The target is gp41, a phage FluMu protein from Burkholderiales. The site addressed here is mostly loop, bordered by strands and helices, and the binder is an antibody Fv.

The target sequence, possibly a single domain: MPNFVGKFKKGMKIGKEVHMDYELREMTTEDMLEAEVEAPLSTPMNYKAAVAARQLVRVGSYEGPFTTGMVRKLHPVDFNELTMVGLDEVAKLGEDSSPSVETD

The starting antibody: VH: QVQLQQSGPRLVRPSQTLSLTCAISGDSITSSILEWSWIRQSPSRGLEWLGRTYFDPSLPNKYAVSVESRITVNPDTSRNQFTLQLNSVTPEDTALYYCAREKIDLDEGRIEFYWGQGTLVTVSS VL: QSALTQPASVSGSPGQSITISCTGTSSDFGNSLRWHWYQQHPDKAPKVLLYEVSKRPSGVSSRFSGSKSGNTASLTISGLQAEDQADYHCQSTDGDRRAVFGGGTKLTVL

Co-folded model of the target and the binder:
């Protein structure tokens, strides 16, 4: 399955530049489990940040590694979109295996 | 300023474990990701990347396929060092072993590279 | 056999420009900007000349420049000097984020 390529509205600052383009790979079960170790599901926004950090393949010319801290620094509009894109791709592929993908 | 000091035995017998340590001094960390790697060099294979680790435990280790079943790289943040363990060595593991650091400065958008001096390890009876 | 192919040797005269190529065997290398070039003099550790295709670290001469087209990265040394005689290694990243080195190129300055 091809990676999702999208654009931030406010962008991620890396170095002196603010980058607008990003690329996400498909979420894996390992991403979910590793993110749960880092941030428990009782803190769902922190968990979403940890999952999104693992899914990021590229932001502009920066190809990683991506930390959860980098995602935590996004403008809220970009954070919400980034984490929703990841959830939407899982929902499209496995709707019969997922009871809900609603986020707050 | 940044110095990488390598230590470990220079002679290892076949089937034993090769262990090397790389200690870091002079490093200052703010808004940076520190990526640590082991690389070896031999006349027959040239430079060969073996694996990498991070002091940040949320970032996963990665190893070269050729050694994946025998290698462990362990960070020790309390001592500012990291180790290489390569199990079940053979004479084909004879090489000059380097440790290397990449400091990814997210604020300045640049990478700083440092290499250790190298440790020649001979695997023979 | 490395997944990155470099010429075994190149030569040039002082003042000339030379280019060393490094070609990856799969499209995964073409998708990455993580191409690095190292210079290595005899009995010394490698020293980075360029990272991320064309970026120079502090202290590296502007005579060293880099470019990439598809699966091939190129190092160009302009105004060739005697001290440029060394081994040159390329490095890139495969599709699983493993680093890979080329076989190296010996540059002789005639």
């Amino acid at each position: 399955m091809p990676n999702f390529v999208g654009k931030f509205k406010k962008g991620m600052k890396i170095g002196k530049e603010v980058h607008m383009d990003y690329e996400l790979r498909e979420m894996t079960t390992e991403d979910m489990l590793e993110a749960e170790v880092e941030a428990p599901l009782s803190t769902p926004m922190n968990y979403k940040a940890a999952v999104a950090a693992r899914q990021l393949v590229r932001v502009g010319s920066y190809e990683g590694p991506f930390t959860t801290g980098m995602v935590r620094k996004l403008h809220p509009v970009d954070f919400n979109e980034l984490t929703m894109v990841g959830l939407d791709e899982v929902a499209k592929l496995g709707e019969d295996s997922s009871p809900s993908v609603e986020t707050d | 300023q940044v110095q990488l000091q390598q230590s470990g035995p220079r002679l290892v017998r076949p089937s034993q474990t090769l262990s090397l340590t790389c200690a870091i001094s002079g490093d200052s960390i703010t808004s940076s990701i520190l990526e640590w790697s082991w690389i070896r060099q031999s006349p027959s294979r040239g430079l060969e990347w073996l694996g990498r680790t991070y002091f940040d435990p949320s970032l996963p280790n990665k190893y070269a396929v050729s050694v994946e079943s025998r290698i462990t790289v362990n960070p020790d943040t309390s001592r500012n060092q990291f180790t290489l363990q390569l199990n079940s060595v053979t004479p084909e593991d004879t090489a000059l072993y380097y440790c290397a650091r990449e400091k990814i400065d997210l604020d300045e958008g640049r990478i700083e590279f440092y290499w250790g001096q190298g440790t020649l390890v001979t695997v023979s009876s | 056999q490395s997944a990155l192919t470099q010429p075994a040797s190149v030569s040039g005269s002082p003042g000339q420009s030379i280019t060393i190529s490094c070609t990856g065997t799969s499209s995964d290398f073409g998708n990455s900007l993580r191409w690095h070039w190292y210079q290595q003099h005899p009995d010394k550790a490698p020293k980075v000349l360029l990272y991320e295709v064309s970026k120079r670290p502090s202290g590296v001469s502007s005579r060293f420049s880099g470019s990439k087209s598809g699966n091939t990265a190129s190092l160009t040394i302009s105004g060739l000097q005697a001290e440029d005689q060394a081994d040159y290694h390329c490095q890139s990243t495969d599709g699983d984020r493993r680093a890979v080195f080329g076989g190296g190129t010996k540059l002789t300055v005639l």

Antibody residues carry H: for heavy chain or L: for light chain and are numbered sequentially along each, while target residues have no prefix. The site runs from Y62 through E63 and P65 to M70, with I14 to E17 alongside. Every structure here is predicted, and every binding outcome is inferred from those predictions rather than measured. Each step edits the baseline, meaning the best design so far.

## Step 1: Both CDR3 loops

What do H:L106S, H:E108R and L:R97H do? H:L106 rests against Y62 and M70 and shares a backbone hydrogen bond with G15. H:E108 forms a salt bridge with K16, and L:R97 hydrogen-bonds to the V57 and E63 backbones.

The calculation strongly disfavors the set and finds no reliable pose. Lost hydrophobic packing, a positive charge facing K16 and histidine's shorter reach could each contribute.

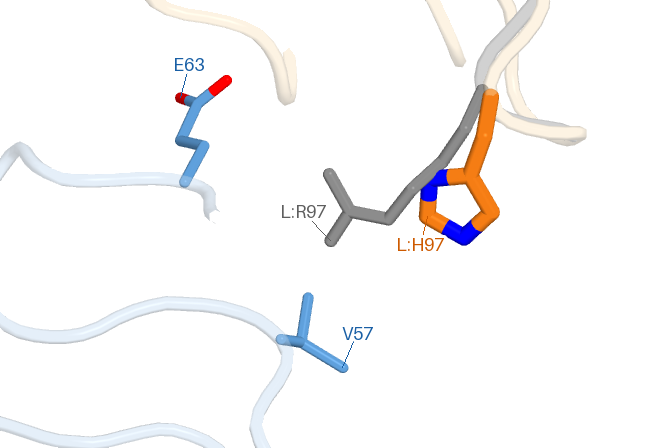
L:R97H overlaid on the baseline pose, with the old side chain gray, the new one orange and target residues V57 and E63 blue. Each close-up shows one of several predicted models, with close polar atoms joined by dashes; the description keeps to bonds found in a majority of the models.

## Step 2: A more polar CDR-H3

What if L:R97H comes with H:I104T and H:L106D? H:I104 lies against P65, while H:L106 covers Y62 and M70.

This is predicted to weaken binding greatly, and the antibody cannot be placed with confidence. Aspartate is probably costly against a nonpolar patch, though the other edits may share the blame.

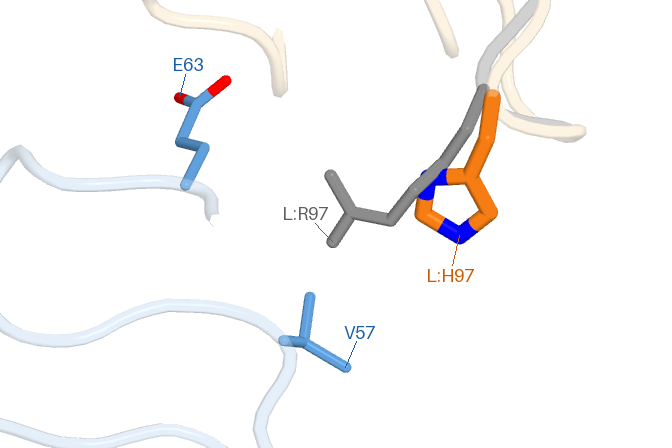
L:R97H superimposed on the baseline pose beside V57 and E63.

## Step 3: Two leucines

How do H:L59S and H:L106M fare? H:L59, in CDR-H2, touches P65 and T67, and H:L106 meets Y62 and M70.

The pair is strongly disfavored by the calculation, again without a dependable pose. Serine offers little packing surface, and methionine, though hydrophobic, may not reproduce leucine's branched shape.

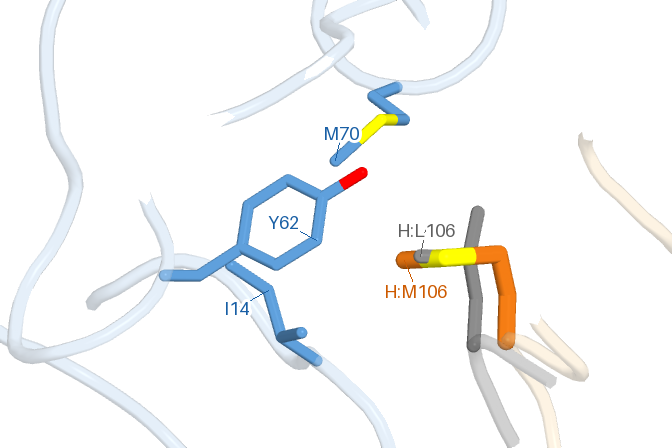
H:L106M with target residues I14, Y62 and M70.

## Step 4: Two glycines and a leucine

What happens with H:G109Q, L:L33N and L:G95R? H:G109 grazes G15, and L:G95 has no regular partner. L:L33 leans on S61 and hydrogen-bonds to E63 through its backbone.

These edits are predicted to strengthen binding and become the baseline. L:N33 keeps the backbone bond without the S61 packing, H:Q109 brushes E17 and H19, and L:R95 makes no steady contact. H:D107 gains K16, while H:I33 loses T67 and H:L106 its G15 bond. Polar side chains may suit these polar edges, but no single edit can be credited.

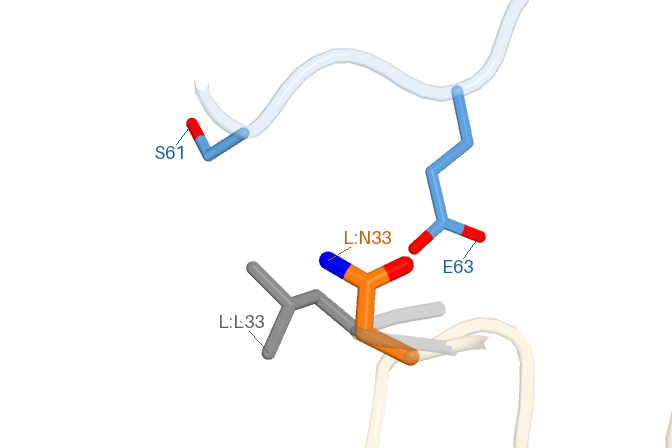
L:L33N beside S61 and E63.

## Step 5: Moving a leucine

What comes of H:D105L and H:L106S, together with L:N31G and L:N33L? H:D105 has no steady contact, unlike H:L106 on Y62 and M70. L:N31 skims E63, and the L:N33 backbone bonds to it.

Predicted binding weakens sharply. H:L105 reaches I14 and Y62, and L:L33 meets S61 and E63, but H:S106 disengages. The H:E108 salt bridge and the L:R97 bond to E63 also go. A leucine next door seemingly cannot make up for these losses.

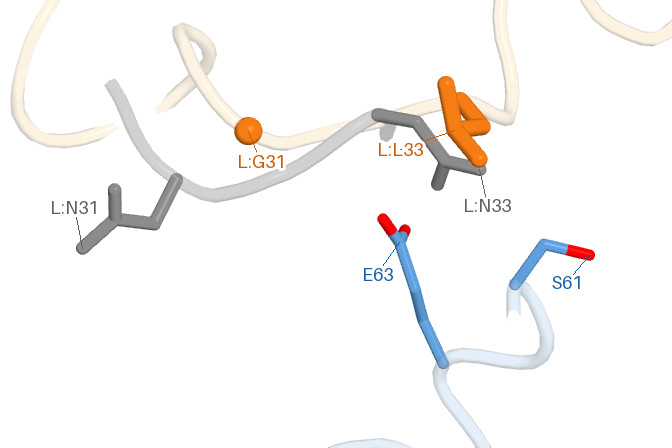
L:N33L and L:N31G near S61 and E63.

## Step 6: Around P65

How does the site take H:Y54V, H:L59V, H:E102I and H:I104H? H:Y54, H:L59 and H:I104 surround P65, with H:L59 also on T67. H:E102 has no consistent contact.

The calculation favors the combination, and all four edits are carried forward. The edited positions keep their partners, while H:E35 gains P65, H:D56 gains T67, and H:S58 hydrogen-bonds to the T68 backbone. The smaller valines may let CDR-H2 settle closer.

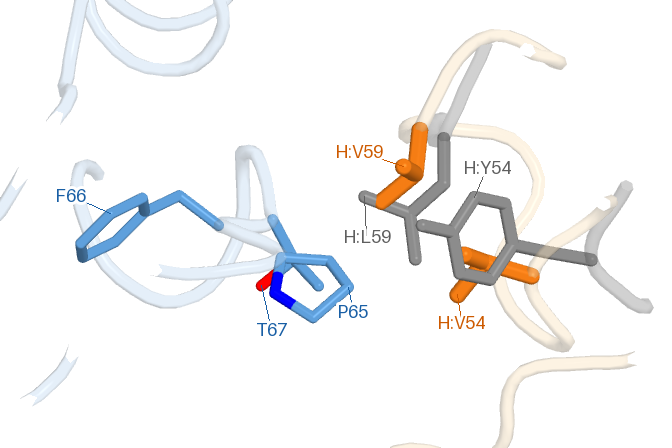
H:L59V and H:Y54V with P65, F66 and T67.

## Step 7: The rim of CDR-H3

What about H:Q109G, H:I111L and L:P57A? H:Q109 lightly touches E17 and H19, and the other two have no stable target contact.

This step is predicted to weaken binding. With glycine back, H:L106 regains G15 and M70 and H:I33 regains T67, but H:D107 leaves K16. That largely reverses the contact changes of step 4, suggesting that glutamine supports a preferable loop arrangement.

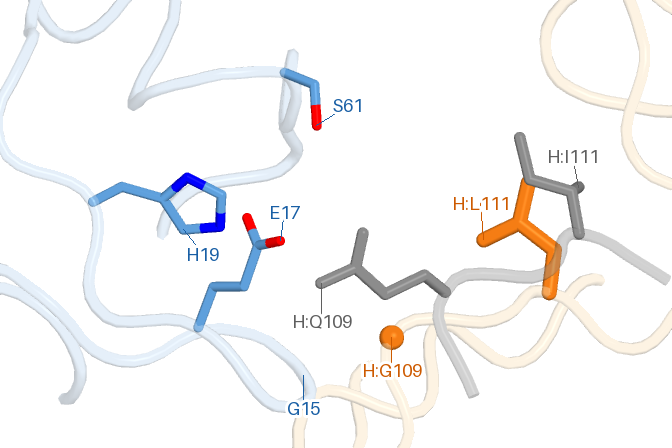
H:Q109G and H:I111L with G15, E17, H19 and S61.

## Step 8: Around E63

What is the effect of H:H104S, L:S32Y, L:R34M and L:R95Y? H:H104 sits on P65, and L:S32 hydrogen-bonds to E63. L:R34 lies along E63 and bonds to the G64 backbone, while L:R95 now bonds to the M1 backbone.

The calculation disfavors them. All three hydrogen bonds go, leaving only packing: L:Y32 on V57 and E63, L:M34 on E63, and L:Y95 on R25. H:S104 only grazes G64, H:V54 leaves P65, and the K16 salt bridge breaks. Packing appears a poor substitute for the polar bonds.

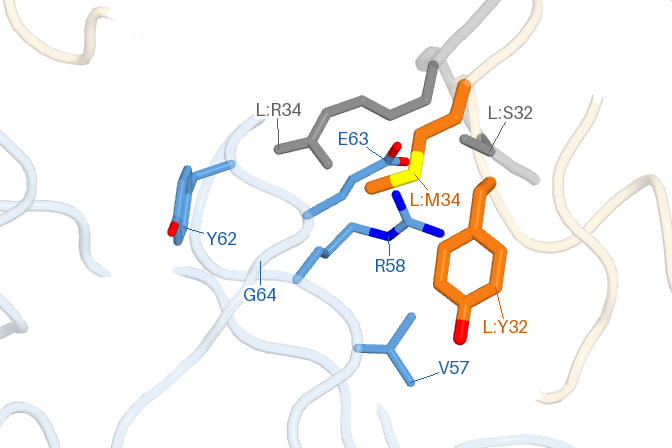
L:R34M and L:S32Y near V57, R58, Y62, E63 and G64.

## Step 9: A tryptophan and a proline

Do H:W36L in CDR-H1 and L:P57A in CDR-L2 matter? Neither original residue holds a target contact.

Predicted binding is essentially unchanged, and the baseline stays. Neither replacement engages the target, which may explain the tolerance, although L:R97 loses its bond to the E63 backbone.

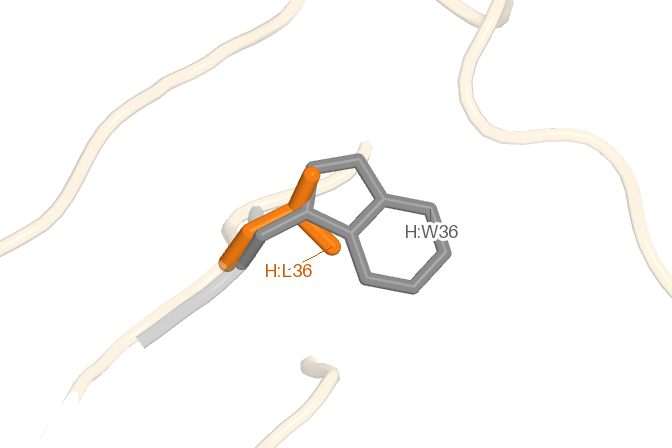
H:W36L, with no target residue near enough to show.

## Step 10: Moving an arginine

What follows from L:S32R and L:R34L, plus H:V59I? L:S32 and L:R34 hydrogen-bond to E63 and the G64 backbone respectively, and H:V59 touches P65 and T67.

The calculation strongly disfavors this step. Both bonds vanish, with L:R32 resting on V57 and L:L34 on E63. H:I59 adds F66, but H:V54 loses P65. The placement of CDR-L1's donors probably counts for more than its net charge.

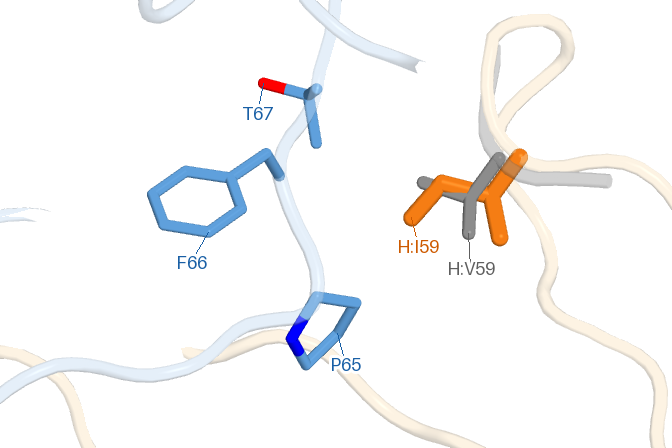
H:V59I alongside P65, F66 and T67.

## Step 11: Three reversions and an amide

How does H:E35Q fare with the reversions H:V54Y, H:V59L and L:N33L? All three heavy-chain residues touch P65, and the L:N33 backbone bonds to E63.

Together they are predicted to weaken binding substantially. The reverted positions keep those contacts, but H:Q35 leaves P65, and the L:R34 hydrogen bond moves from the backbone of G64 to that of E63. Extra bulk around P65 may undo the fit of step 6.

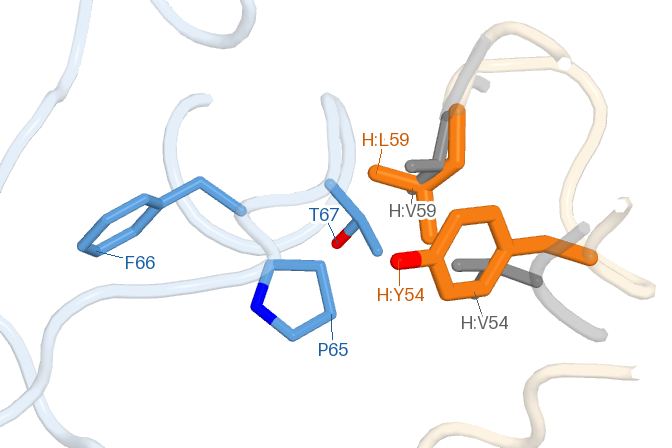
H:V59L and H:V54Y near P65, F66 and T67.

## Step 12: Aromatics for charges

What do H:P60G, H:D107F, L:R95K and L:R97Y bring? H:P60 skims E34 and R54, H:D107 lies against K16, and L:R95 bonds to M1. L:R97 bonds to the V57 and E63 backbones and forms a salt bridge with E63.

The set is heavily disfavored by the calculation, with no trustworthy pose. A plausible cause is that the aromatics remove charges complementary to K16 and E63.

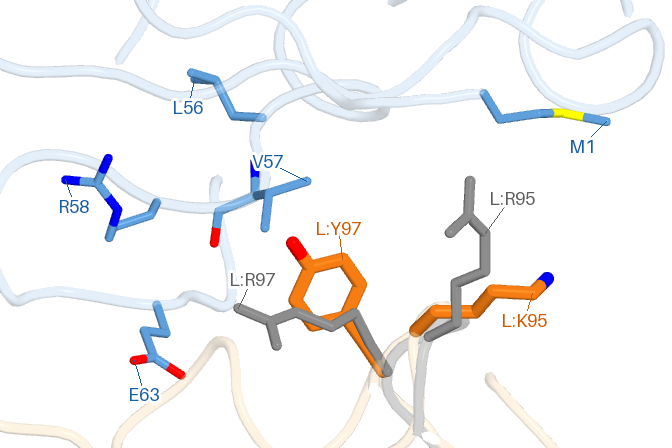
L:R97Y and L:R95K overlaid on the baseline pose near M1, V57 and E63.

## Step 13: Two rings

What if H:V54Y is paired with H:L106F? H:V54 touches P65, and H:L106 now sits against I14 and Y62.

The pair is predicted to weaken binding greatly. Both rings keep those partners, and H:F106 adds G15, but H:E35 and H:H104 lose P65 and the K16 salt bridge breaks. The larger side chains may hold their neighbors off the target.

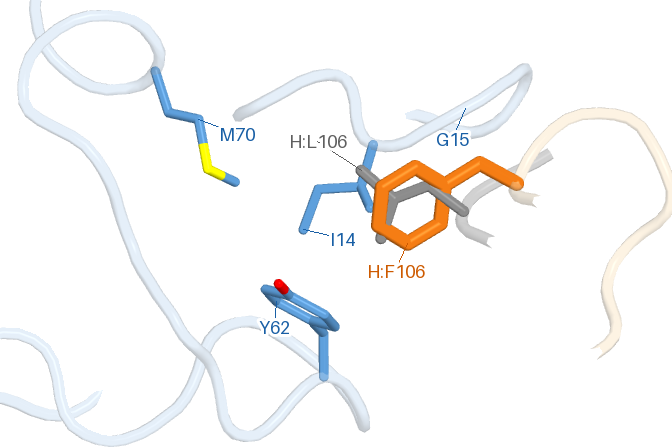
H:L106F with I14, G15, Y62 and M70.

## Step 14: Branched side chains

Where do H:V54I, H:P60I and L:R34T lead? H:V54 meets P65, H:P60 brushes E34 and R54, and L:R34 holds E63 and G64.

The calculation disfavors them, and the pose shifts. H:I54 keeps P65, H:I60 reaches E38 and T67, and H:D56 bonds to T67 and G69. However, H:S58 loses T68, H:E35 loses P65, and L:T34 scarcely reaches E63. Threonine is probably too short for arginine's job.

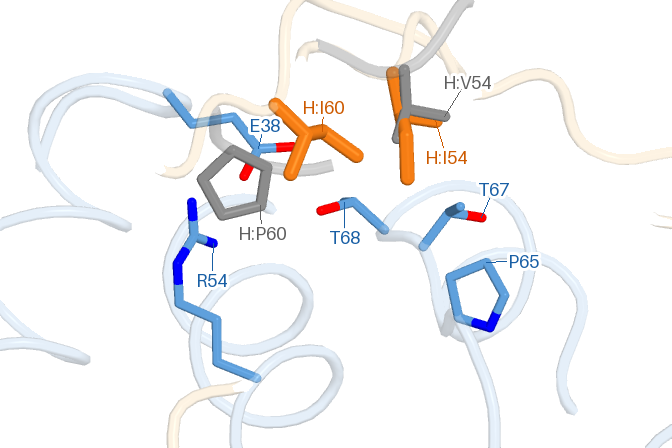
H:P60I and H:V54I near E38, R54, P65, T67 and T68, with the old binder overlaid on the new pose.

## Step 15: Polar exchanges

How are H:D56S, H:P60Q and L:S32H received? H:D56 rests on T67, H:P60 grazes E34 and R54, and L:S32 bonds to E63.

They are predicted to weaken binding. H:S56 keeps T67, H:Q60 bonds to the F66 backbone, and L:R34 gains a salt bridge with E63. But H:S58 trades T68 for E38, H:V59 leaves P65, and L:H32 makes no E63 bond. The new bonds apparently do not repay the old.

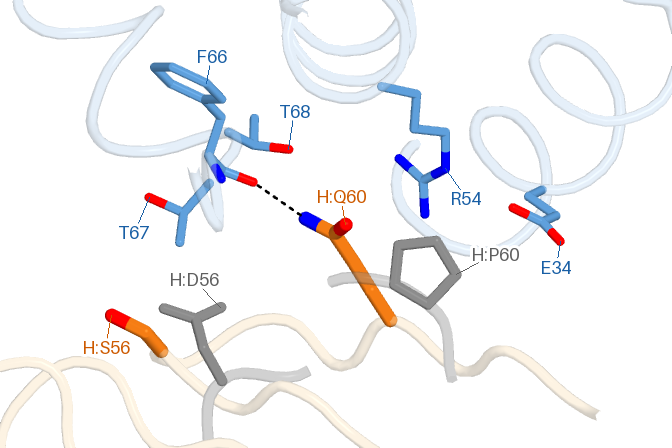
H:P60Q and H:D56S with E34, R54, F66, T67 and T68.

## Step 16: Three acids and a serine

What results from H:E35D, H:D56E, H:D107G and L:S32Y? The originals contact P65, T67, K16 and E63, respectively.

The calculation strongly disfavors the step and yields no convincing pose. Acid length may matter, and tyrosine lacked serine's E63 bond in step 8, but there are no contacts to settle the cause.

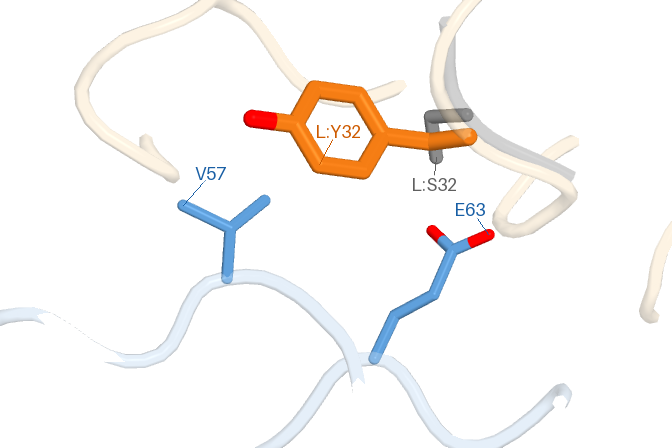
L:S32Y placed on the baseline pose beside V57 and E63.

## Step 17: A lysine and two hydrophobes

What changes with H:E35L, H:P60K and H:L106I? H:E35 touches P65, H:P60 skims E34 and R54, and H:L106 lies on I14 and Y62.

Predicted binding weakens steeply, even though H:K60 forms salt bridges with E30 and E34. H:L35 keeps P65, but H:I106 swaps Y62 for G15, H:V54 and H:H104 lose P65, and H:E108 loses its K16 bridge. Charge pairs at the rim seem unable to offset a disturbed center.

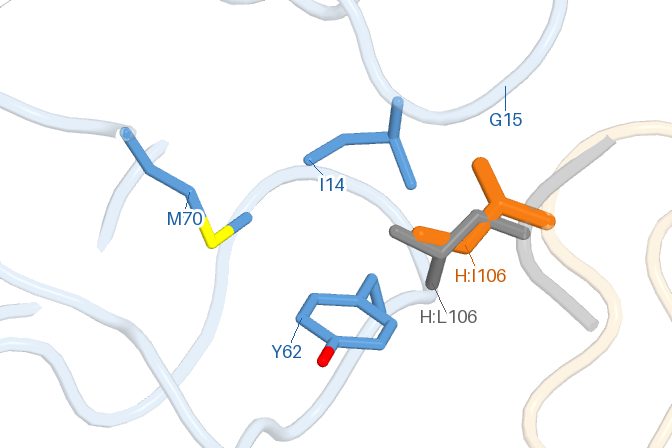
H:L106I near I14, G15, Y62 and M70.

## Step 18: Within CDR-H1 and CDR-H2

What do H:L34I and H:P57A do? Neither original residue steadily touches the target, though both adjoin residues that do.

The pair is favored by the calculation and joins the baseline. Neither new residue makes a steady contact, H:V54 and H:V59 lose P65, and L:R97 loses its E63 backbone bond. The contacts do not explain the gain, which might reflect loop shape.

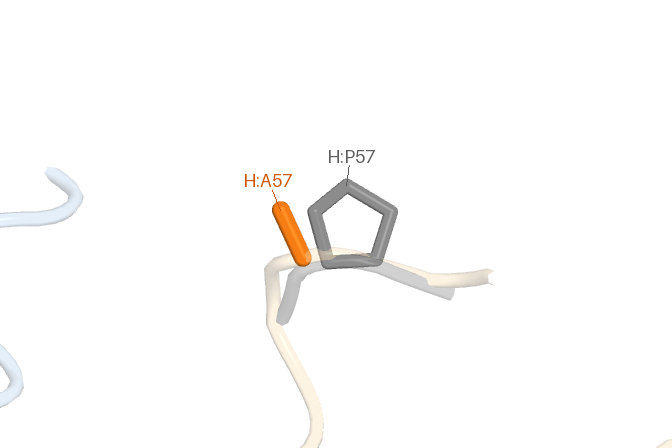
H:P57A, with no target residue close enough to draw.

## What this target wants

The best design combines steps 4, 6 and 18, and the calculation strongly favors it over the start.

Its sequence: VH: QVQLQQSGPRLVRPSQTLSLTCAISGDSITSSIIEWSWIRQSPSRGLEWLGRTVFDASVPNKYAVSVESRITVNPDTSRNQFTLQLNSVTPEDTALYYCARIKHDLDEQRIEFYWGQGTLVTVSS VL: QSALTQPASVSGSPGQSITISCTGTSSDFGNSNRWHWYQQHPDKAPKVLLYEVSKRPSGVSSRFSGSKSGNTASLTISGLQAEDQADYHCQSTDRDRRAVFGGGTKLTVL

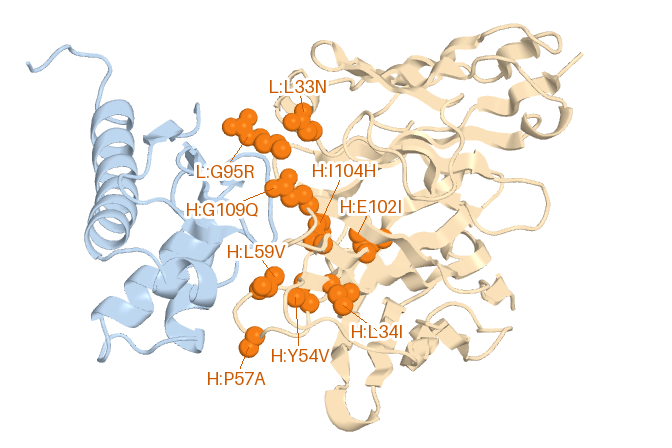
The final complex, with the target pale blue, the binder pale orange and side chains that differ from the start as orange spheres.

Because edits came in groups, preferences at single positions are inferences. In CDR-H3, the predictions favor H:L106 against I14 and Y62: every step replacing it, even with another hydrophobe, is strongly disfavored. Beside it, they favor acidic H:D107 and H:E108 at K16, and H:Q109, which finally hydrogen-bonds to E17.

Around E63, they favor well-placed donors and positive charge: small L:S32 and the L:N33 backbone bonding to E63, long L:R34 reaching the G64 backbone, and L:R97 supplying a salt bridge.

From P65 to T68, they favor compact residues such as H:V54 and H:V59. In the final model, H:I33, H:E35 and H:H104 cover P65, H:D56 and H:V59 meet T67, H:S58 bonds to T68, and H:P60 rests on E34 and R54.

The predictions argue against enlarging those valines, exchanging CDR-L1's hydrogen bonds for packing, and adding rim contacts at the expense of central ones.